# A nanobody against an AraC/XylS-type protein from Alteromonas

The target is an HTH araC/xylS-type domain-containing protein from a species of Alteromonas, and the sequence used here may be just one domain of it. The site is mostly helical, with a short loop, and mixes hydrophobic side chains with charged and polar ones. Every structure and binding effect described here is computed, and none has been measured.

Target sequence: MARPKRFNTAQDFELQLSRIIEGLIDYHSRLPELERKDIQVAQIAEKLGVSINTLRRWCQEFSGVSAREFLAIYRVEKAKLLLKSGFKSSDVAHQLAFTEHKTFSALFKRHAHKTPSNFANYLFSAETSFLLSTRNYKAIKCLE

Starting nanobody: EVQLVESGGGLVQAGGSLRLSCVASGITIENLVLAWYRQPPGNERDWVATIYGHMTSYADSVKGRFTVSRDNAKNTLYLQMNSLEPEDTATYYCWDADNDIWGQGTLVTVSS

Predicted complex (target, then binder):
């Protein structure tokens, strides 16, 4: 008797992983300051109902990046959207469940090739209305 | 299929109020970056407001008069518009920034 696959495509896996990450971001960002901790890969595995080793194998098979890296990319892309809407870098870091702003800034710079401040300043300089248009949001989203 | 459907537009006199709704189907809105834009007749779309989690941001032209909110249980985004001015006349669109999905728009006309 054949069992259905847990995931049929990379897209199915990445969608489910993103939903779990969204839930963890929401949970951790609402915690009191003294209770805040960074999101752990073990929590992602737990929400999927699998071991860390299984999650590692699935990430390799379906996404080609580690769960840690997928989380980083997800949070940076969300941060880009929020910075384009004029939110302060510190508020963005807090909302995306970073425990320290410097950790957020370093991760953002690694993936976006600009600091959060430089990215936000670029968007609000000579082309703010153009960069906030629907075409600019679409172009930035596709940079993954 | 993911859809966003705006409603609540209409004709209102200056100084009046309207509440726009944007009902989502096929997607859960709770953790999305959601925005309102407006397109005045013969002009480009202008950003109005954005909401994510508990954070909101507004264009200077609407601060203090407009409030964006969401009801996650109803999967609905709202724009409460108070102290309306003729310059607020536009088609209003909701936007899911995460997935680049737009509603069809709802027309607001503010008469002087």
């Amino acid at each position: 008797m054949a069992r259905p696959k847990r995931f049929n495509t990379a897209q199915d896996f990445e969608l489910q992983l993103s939903r779990i990450i969204e839930g963890l971001i929401d949970y951790h960002s609402r915690l009191p300051e003294l209770e805040r901790k960074d999101i752990q890969v073990a929590q992602i595995a737990e929400k999927l109902g699998v071991s860390i080793n299984t999650l590692r194998r699935w990430c390799q098979e379906f996404s080609g990046v580690s769960a840690r890296e997928f989380l980083a990319i997800y949070r940076v892309e969300k941060a880009k959207l929020l910075l384009k809407s004029g939110f302060k870098s510190s508020d963005v870091a807090h909302q995306l469940a970073f425990t320290e702003h410097k950790t957020f800034s370093a991760l953002f710079k690694r993936h976006a090739h600009k600091t959060p401040s430089n990215f936000a300043n670029y968007l609000f300089s000579a082309e703010t209305s153009f960069l906030l248009s629907t075409r600019n949001y679409k172009a930035i989203k596709c940079l993954e | 299929e993911v859809q966003l459907v705006e409603s609540g537009g209409g004709l209102v006199q200056a100084g009046g109020s309207l509440r726009l709704s944007c009902v989502a189907s096929g997607i859960t809105i709770e953790n999305l970056v959601l925005a309102w834009y407006r397109q005045p007749p013969g002009n480009e779309r202008d950003w109005v407001a954005t909401i994510y989690g508990h954070m909101t941001s507004y264009a200077d032209s609407v601060k203090g008069r407009f409030t964006v909110s969401r009801d996650n249980a109803k999967n609905t985004l709202y724009l409460q518009m108070n102290s309306l001015e003729p310059e607020d006349t536009a088609t209003y669109y909701c936007w899911d920034a995460d997935n680049d999905i737009w509603g069809q728009g709802t027309l607001v006309t503010v008469s002087s």

Residues are numbered sequentially along each chain, without an antibody numbering scheme. Each variant is made from the best design so far, called the incumbent, and is compared with it.

## CDR1, CDR2 and the surface around target Leu82

What does H54L do in CDR2? Predicted binding stays about the same, and the starting design remains the incumbent. Binder His54 forms a hydrogen bond with target Arg30, whereas leucine only grazes target Gln95. Giving up that bond has no clear cost, which suggests that it contributes little.

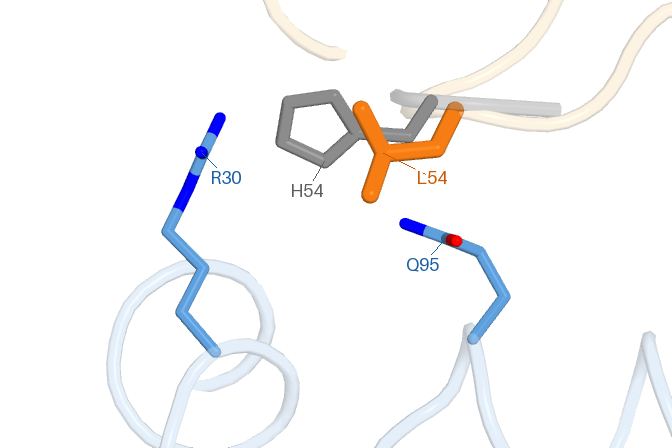
The H54L change, with the old side chain in gray, the new one in orange, and target Arg30 and Gln95 in blue. Each close-up shows one of several predicted models, with close polar atoms joined by dashes; only those that persist from model to model count as bonds in the text.

How does the larger ring of Y52W fare? This variant is a poorer predicted binder and is set aside. Binder Tyr52 lies against target Lys78, Leu82, Gln95 and Leu96. Tryptophan keeps these neighbors and adds target Ile25, but the nanobody shifts, bringing its Trp47 against target Ser85. The bigger ring may fit only by displacing the binder, so added contacts need not mean a better fit.

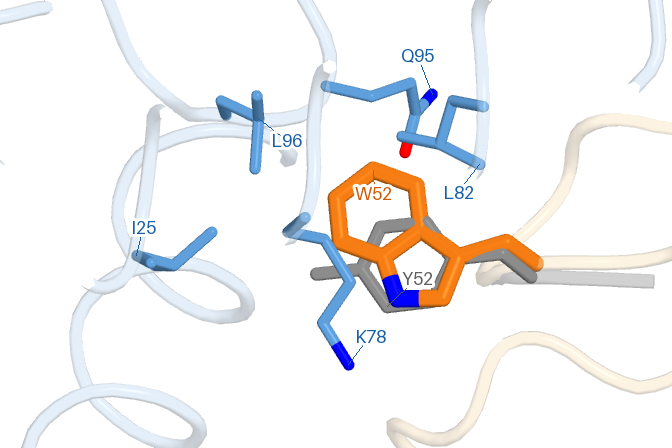
Y52W among target Ile25, Lys78, Leu82, Gln95 and Leu96.

What happens when N31F puts an aromatic ring in CDR1? The result is a better predicted binder, which becomes the incumbent. Binder Asn31 rests against target Glu22 and makes a backbone hydrogen bond to target Lys78. Phenylalanine preserves both interactions and also reaches target Asp26. Even acidic residues offer carbon atoms to lie against, and the broad ring probably covers this stretch of helix better than a small amide can.

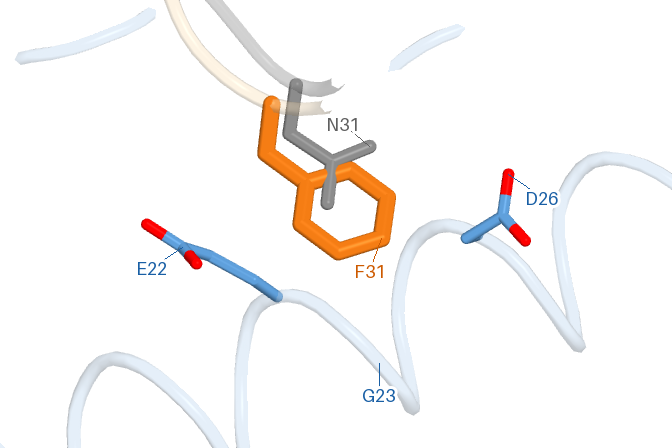
N31F beside target Glu22, Gly23 and Asp26.

What comes of S57Y, opposite the target's loop? It makes a poorer predicted binder, so Ser57 stays. In the incumbent, this serine touches target Phe87. Tyrosine contacts both Gly86 and Phe87 of the target and hydrogen-bonds to the Gly86 backbone. However, the binder moves and its Met55 loses contact with target Leu82. Accommodating the rigid ring may cost more in neighboring hydrophobic packing than it gains at the loop.

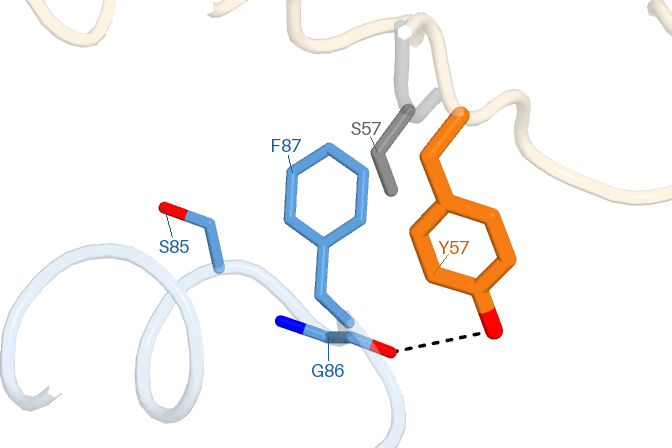
S57Y with target Ser85, Gly86 and Phe87.

How does the binder respond to the small, charged side chain of Y52D? It becomes a far poorer predicted binder, and Tyr52 is retained. Where the tyrosine nestles among target Lys78, Leu82, Gln95 and Leu96, the aspartate variant cannot be placed reliably on the target at all. Aspartate could in principle pair with the lysine, but removing the ring and putting a charge beside leucines probably outweighs any such attraction.

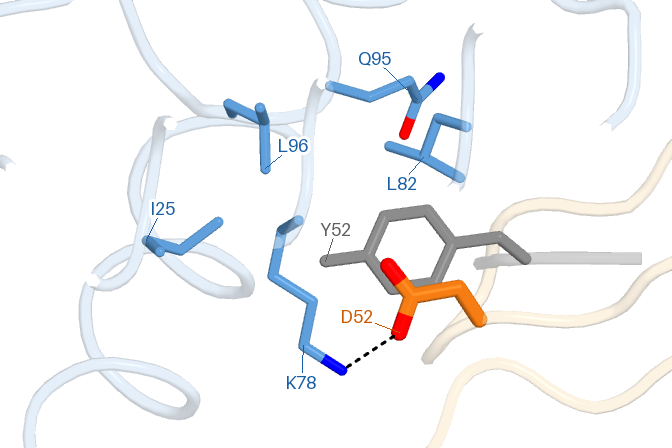
Y52D with target Ile25, Lys78, Leu82, Gln95 and Leu96.

What follows when F31N and V33S are made together in CDR1? The pair yields a far poorer predicted binder and is dropped. In the incumbent, Phe31 covers target Glu22 and Asp26, while Val33 meets target Lys78, Leu81 and Leu82. The variant has no dependable modelled position on the target.

Because F31N restores the original residue, this sequence is simply the starting design plus V33S. The starting design does have a defined interface, which points to the serine as the cause of its loss. A small polar group is probably a poor partner for the target's leucines.

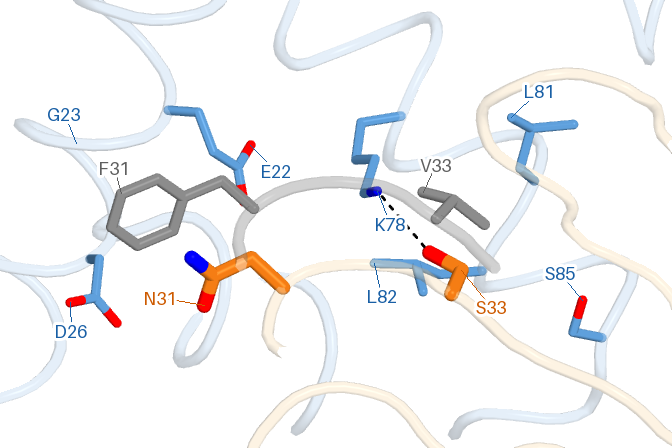
F31N and V33S with target Glu22, Gly23, Asp26, Lys78, Leu81, Leu82 and Ser85.

What does the long, flexible side chain of S57R do at the target's loop? This variant is a better predicted binder and takes over as the incumbent. Binder Ser57 touches only target Phe87, whereas arginine lies along Gly86 and Phe87 and hydrogen-bonds to the backbone of target Ser85 and Gly86. Elsewhere, binder His54 loses its contact with target Arg30.

Arginine is well suited to donating hydrogen bonds to exposed backbone carbonyls. Tyrosine reaches this loop too, so the difference may be that arginine can bend into place without moving the rest of the binder.

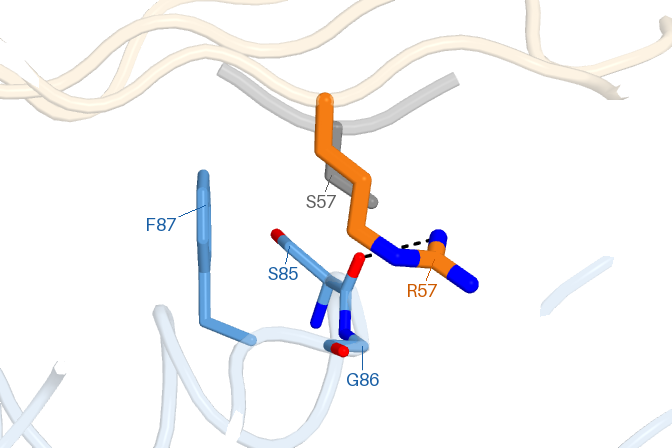
S57R beside target Ser85, Gly86 and Phe87.

## CDR1 and CDR3 near target Lys78, Leu81 and Phe130

What is the effect of enlarging two hydrophobic side chains with V33I and A97V? Together they give a better predicted binder, and both are carried forward. Binder Val33 contacts target Leu81 and Leu82 in the incumbent, and isoleucine extends this to Lys78. Binder Ala97 brushes target Leu81 and Tyr137, while valine makes similarly faint contact with Leu81, Ser85 and Ser133.

The nanobody also repositions: its His54 gains a backbone hydrogen bond to target Gln95, and its Thr50 no longer rests on target Ser85. Fuller packing at position 33 is a plausible explanation, but neither change is tested alone, so neither can take the credit.

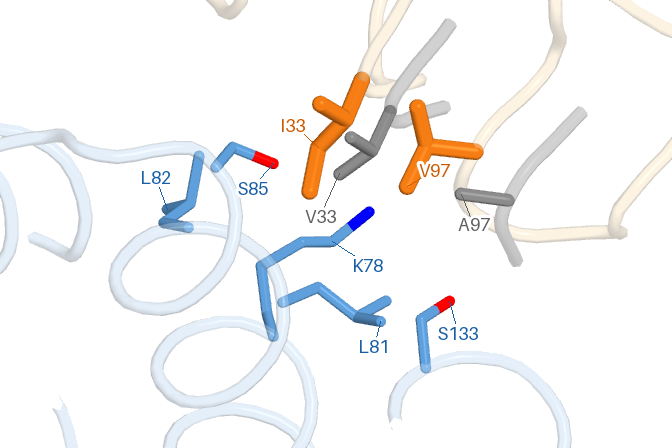
V33I and A97V with target Lys78, Leu81, Leu82, Ser85 and Ser133.

How do two new tyrosines, F31Y and D98Y, affect the design? It is a far poorer predicted binder with them, and the incumbent stands. Binder Tyr31 reproduces the contacts of Phe31 with target Glu22, Gly23 and Asp26, along with the backbone hydrogen bond to Lys78. At binder position 98, the aspartate's salt bridge to target Lys78 gives way to a ring against Leu81, and the binder shifts. The lost charge pair is the likelier cause, although the added hydroxyl at position 31 cannot be ruled out.

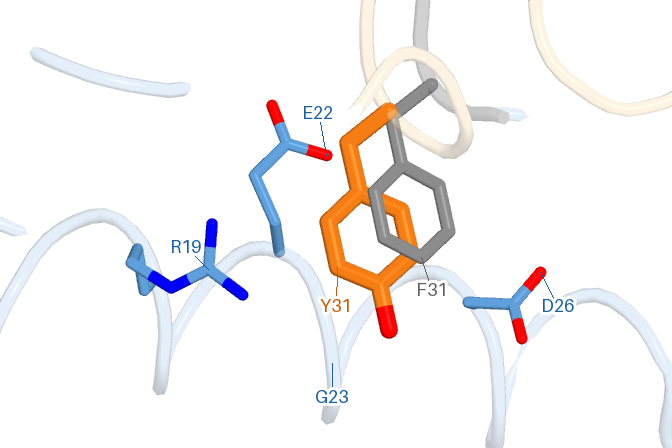
F31Y beside target Arg19, Glu22, Gly23 and Asp26.

What about D100Y, farther along CDR3? It is neither a better nor a poorer predicted binder, so Asp100 stays. The aspartate sits against target Phe130, while tyrosine meets target Tyr137 instead. One contact appears to be traded for another of similar worth.

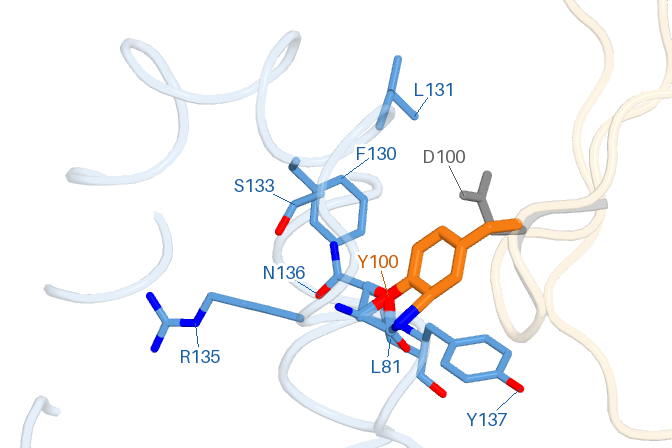
D100Y with nearby target residues, including Leu81, Phe130, Ser133 and Tyr137.

What results from pairing T50A in CDR2 with D100L in CDR3? The variant is a comparable predicted binder, and neither change is kept. Binder Ala50 touches target Phe87, as threonine does, and Leu100 contacts target Ile140 in place of Phe130. The binder moves, and its Val97 settles against target Leu81. Both changes seem tolerated, though opposing effects could be cancelling.

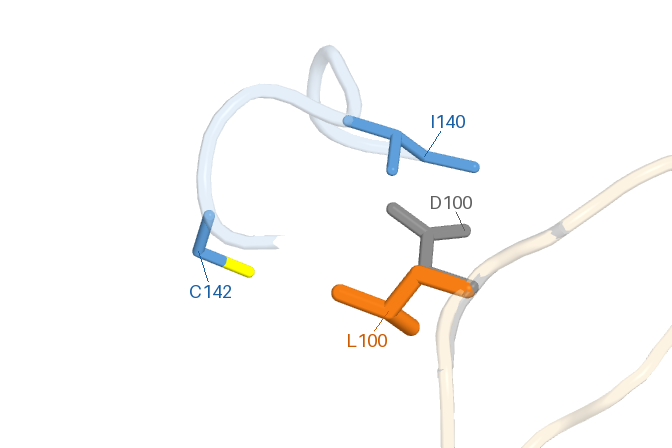
D100L near target Ile140 and Cys142, with the old binder superimposed on the new pose.

Where does the smaller side chain of D100S leave the design? Predicted binding is essentially unchanged, and so is the incumbent. Serine gives up the aspartate's contact with target Phe130 and finds no consistent partner, while binder Val97 gains contact with target Leu81. With aspartate, tyrosine and serine faring alike, binder position 100 probably carries little of the interface.

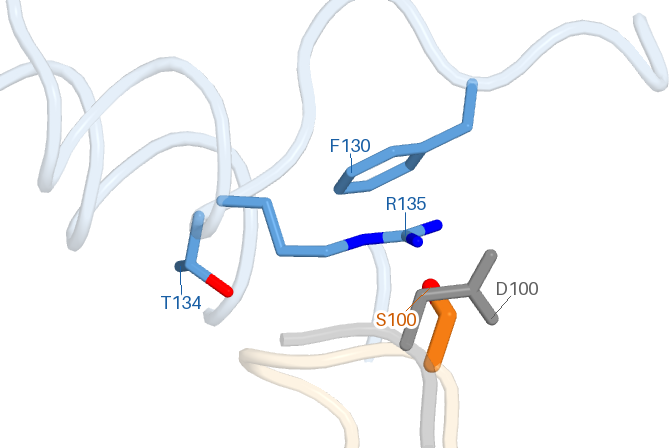
D100S with target Phe130, Thr134 and Arg135.

## The binder's face opposite target Leu82 and Phe87

How do L32P in CDR1 and T50Q in CDR2 work out together? A far poorer predicted binder results, and both changes are discarded. Binder residue 32 only skims target Lys78, whether it is leucine or proline. Glutamine at binder position 50 exchanges the threonine's contact with target Phe87 for a hydrogen bond to Ser85. The nanobody shifts, and its Arg57 loses the hydrogen bond to the backbone of target Gly86. Proline may strain CDR1, or glutamine may crowd the target's loop, but this variant cannot separate the two.

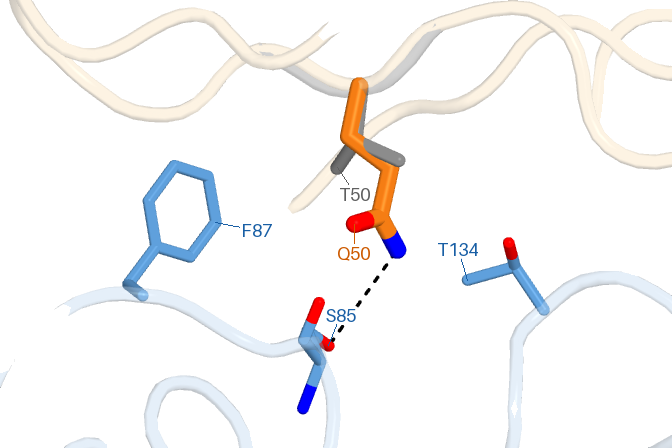
T50Q near target Ser85, Phe87 and Thr134, with the old binder superimposed on the new pose.

What happens when Y52F removes the hydroxyl from the CDR2 tyrosine? The variant is about as good a predicted binder as the incumbent, which keeps its place. Although the binder moves, phenylalanine retains the tyrosine's contacts with target Lys78, Leu82, Gln95 and Leu96. Taken with the tryptophan and aspartate variants, this suggests that a six-membered aromatic ring matters here and the hydroxyl is dispensable.

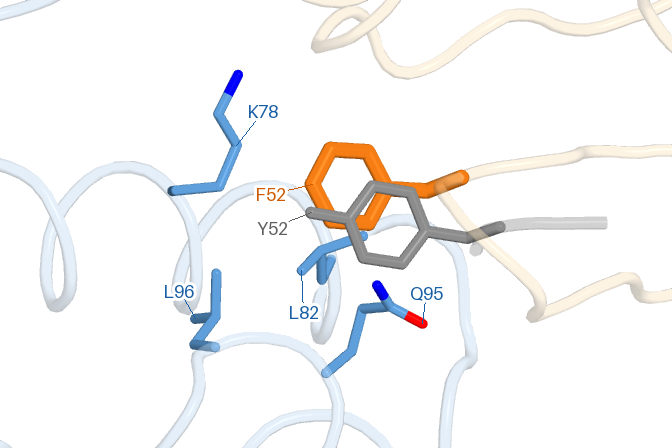
Y52F among target Lys78, Leu82, Gln95 and Leu96.

What does I33L, a change of shape at constant size, do in CDR1? It produces a poorer predicted binder, so Ile33 remains. Isoleucine contacts target Lys78, Leu81 and Leu82. Leucine keeps the target's leucines as neighbors but loses Lys78, and the binder shifts. Isoleucine and valine both branch next to the backbone, and that shape may suit this helix better than leucine's more distant branch.

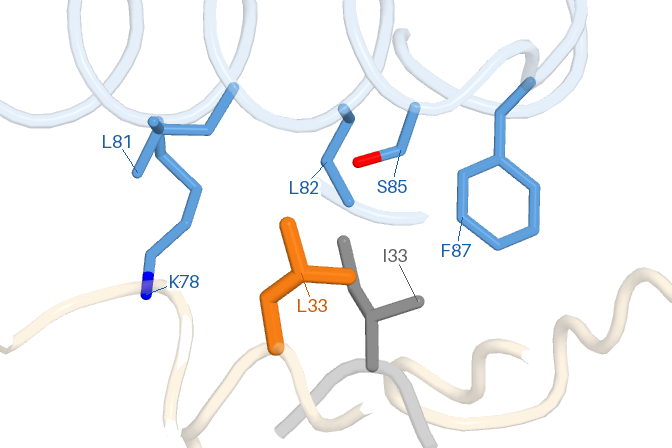
I33L with target Lys78, Leu81, Leu82, Ser85 and Phe87.

## The whole interface

The best design overall carries N31F, V33I, S57R and A97V. It is a far better predicted binder than the starting nanobody, and its interface is modelled with confidence.

Final nanobody: EVQLVESGGGLVQAGGSLRLSCVASGITIEFLILAWYRQPPGNERDWVATIYGHMTRYADSVKGRFTVSRDNAKNTLYLQMNSLEPEDTATYYCWDVDNDIWGQGTLVTVSS

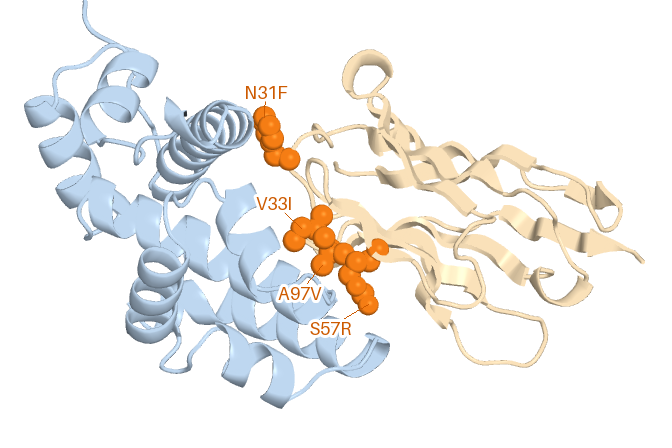
The final complex, with the target in pale blue, the binder in pale orange, and side chains that differ from the start as orange spheres.

The predictions favor a binder that closely fits the target surface formed by Lys78, Leu81, Leu82, Gln95 and Leu96. That means tyrosine or phenylalanine at binder position 52 and a hydrophobic residue branched next to the backbone at 33, with the best result coming from Ile33 alongside Val97. Around this core, they favor phenylalanine at 31 to cover the target helix from Glu22 to Asp26, and arginine at 57 to bond with the backbone of target Ser85 and Gly86.

Binder Asp98 appears worth keeping for its salt bridge to target Lys78, though the evidence comes from a paired change. Binder Met55 also lies against target Leu82, Phe87, Asp91 and Gln95, and binder Trp95 and Trp102 meet target Phe130, but no variant tests these positions. Binder positions 54 and 100 accept the replacements tried without clear gain or loss.

The predictions disfavor tryptophan or aspartate at binder position 52, serine or leucine at 33, and tyrosine at 57, as well as the pairs F31Y with D98Y and L32P with T50Q. On the whole, they favor side chains that extend contact with this target while preserving the fit of the hydrophobic core.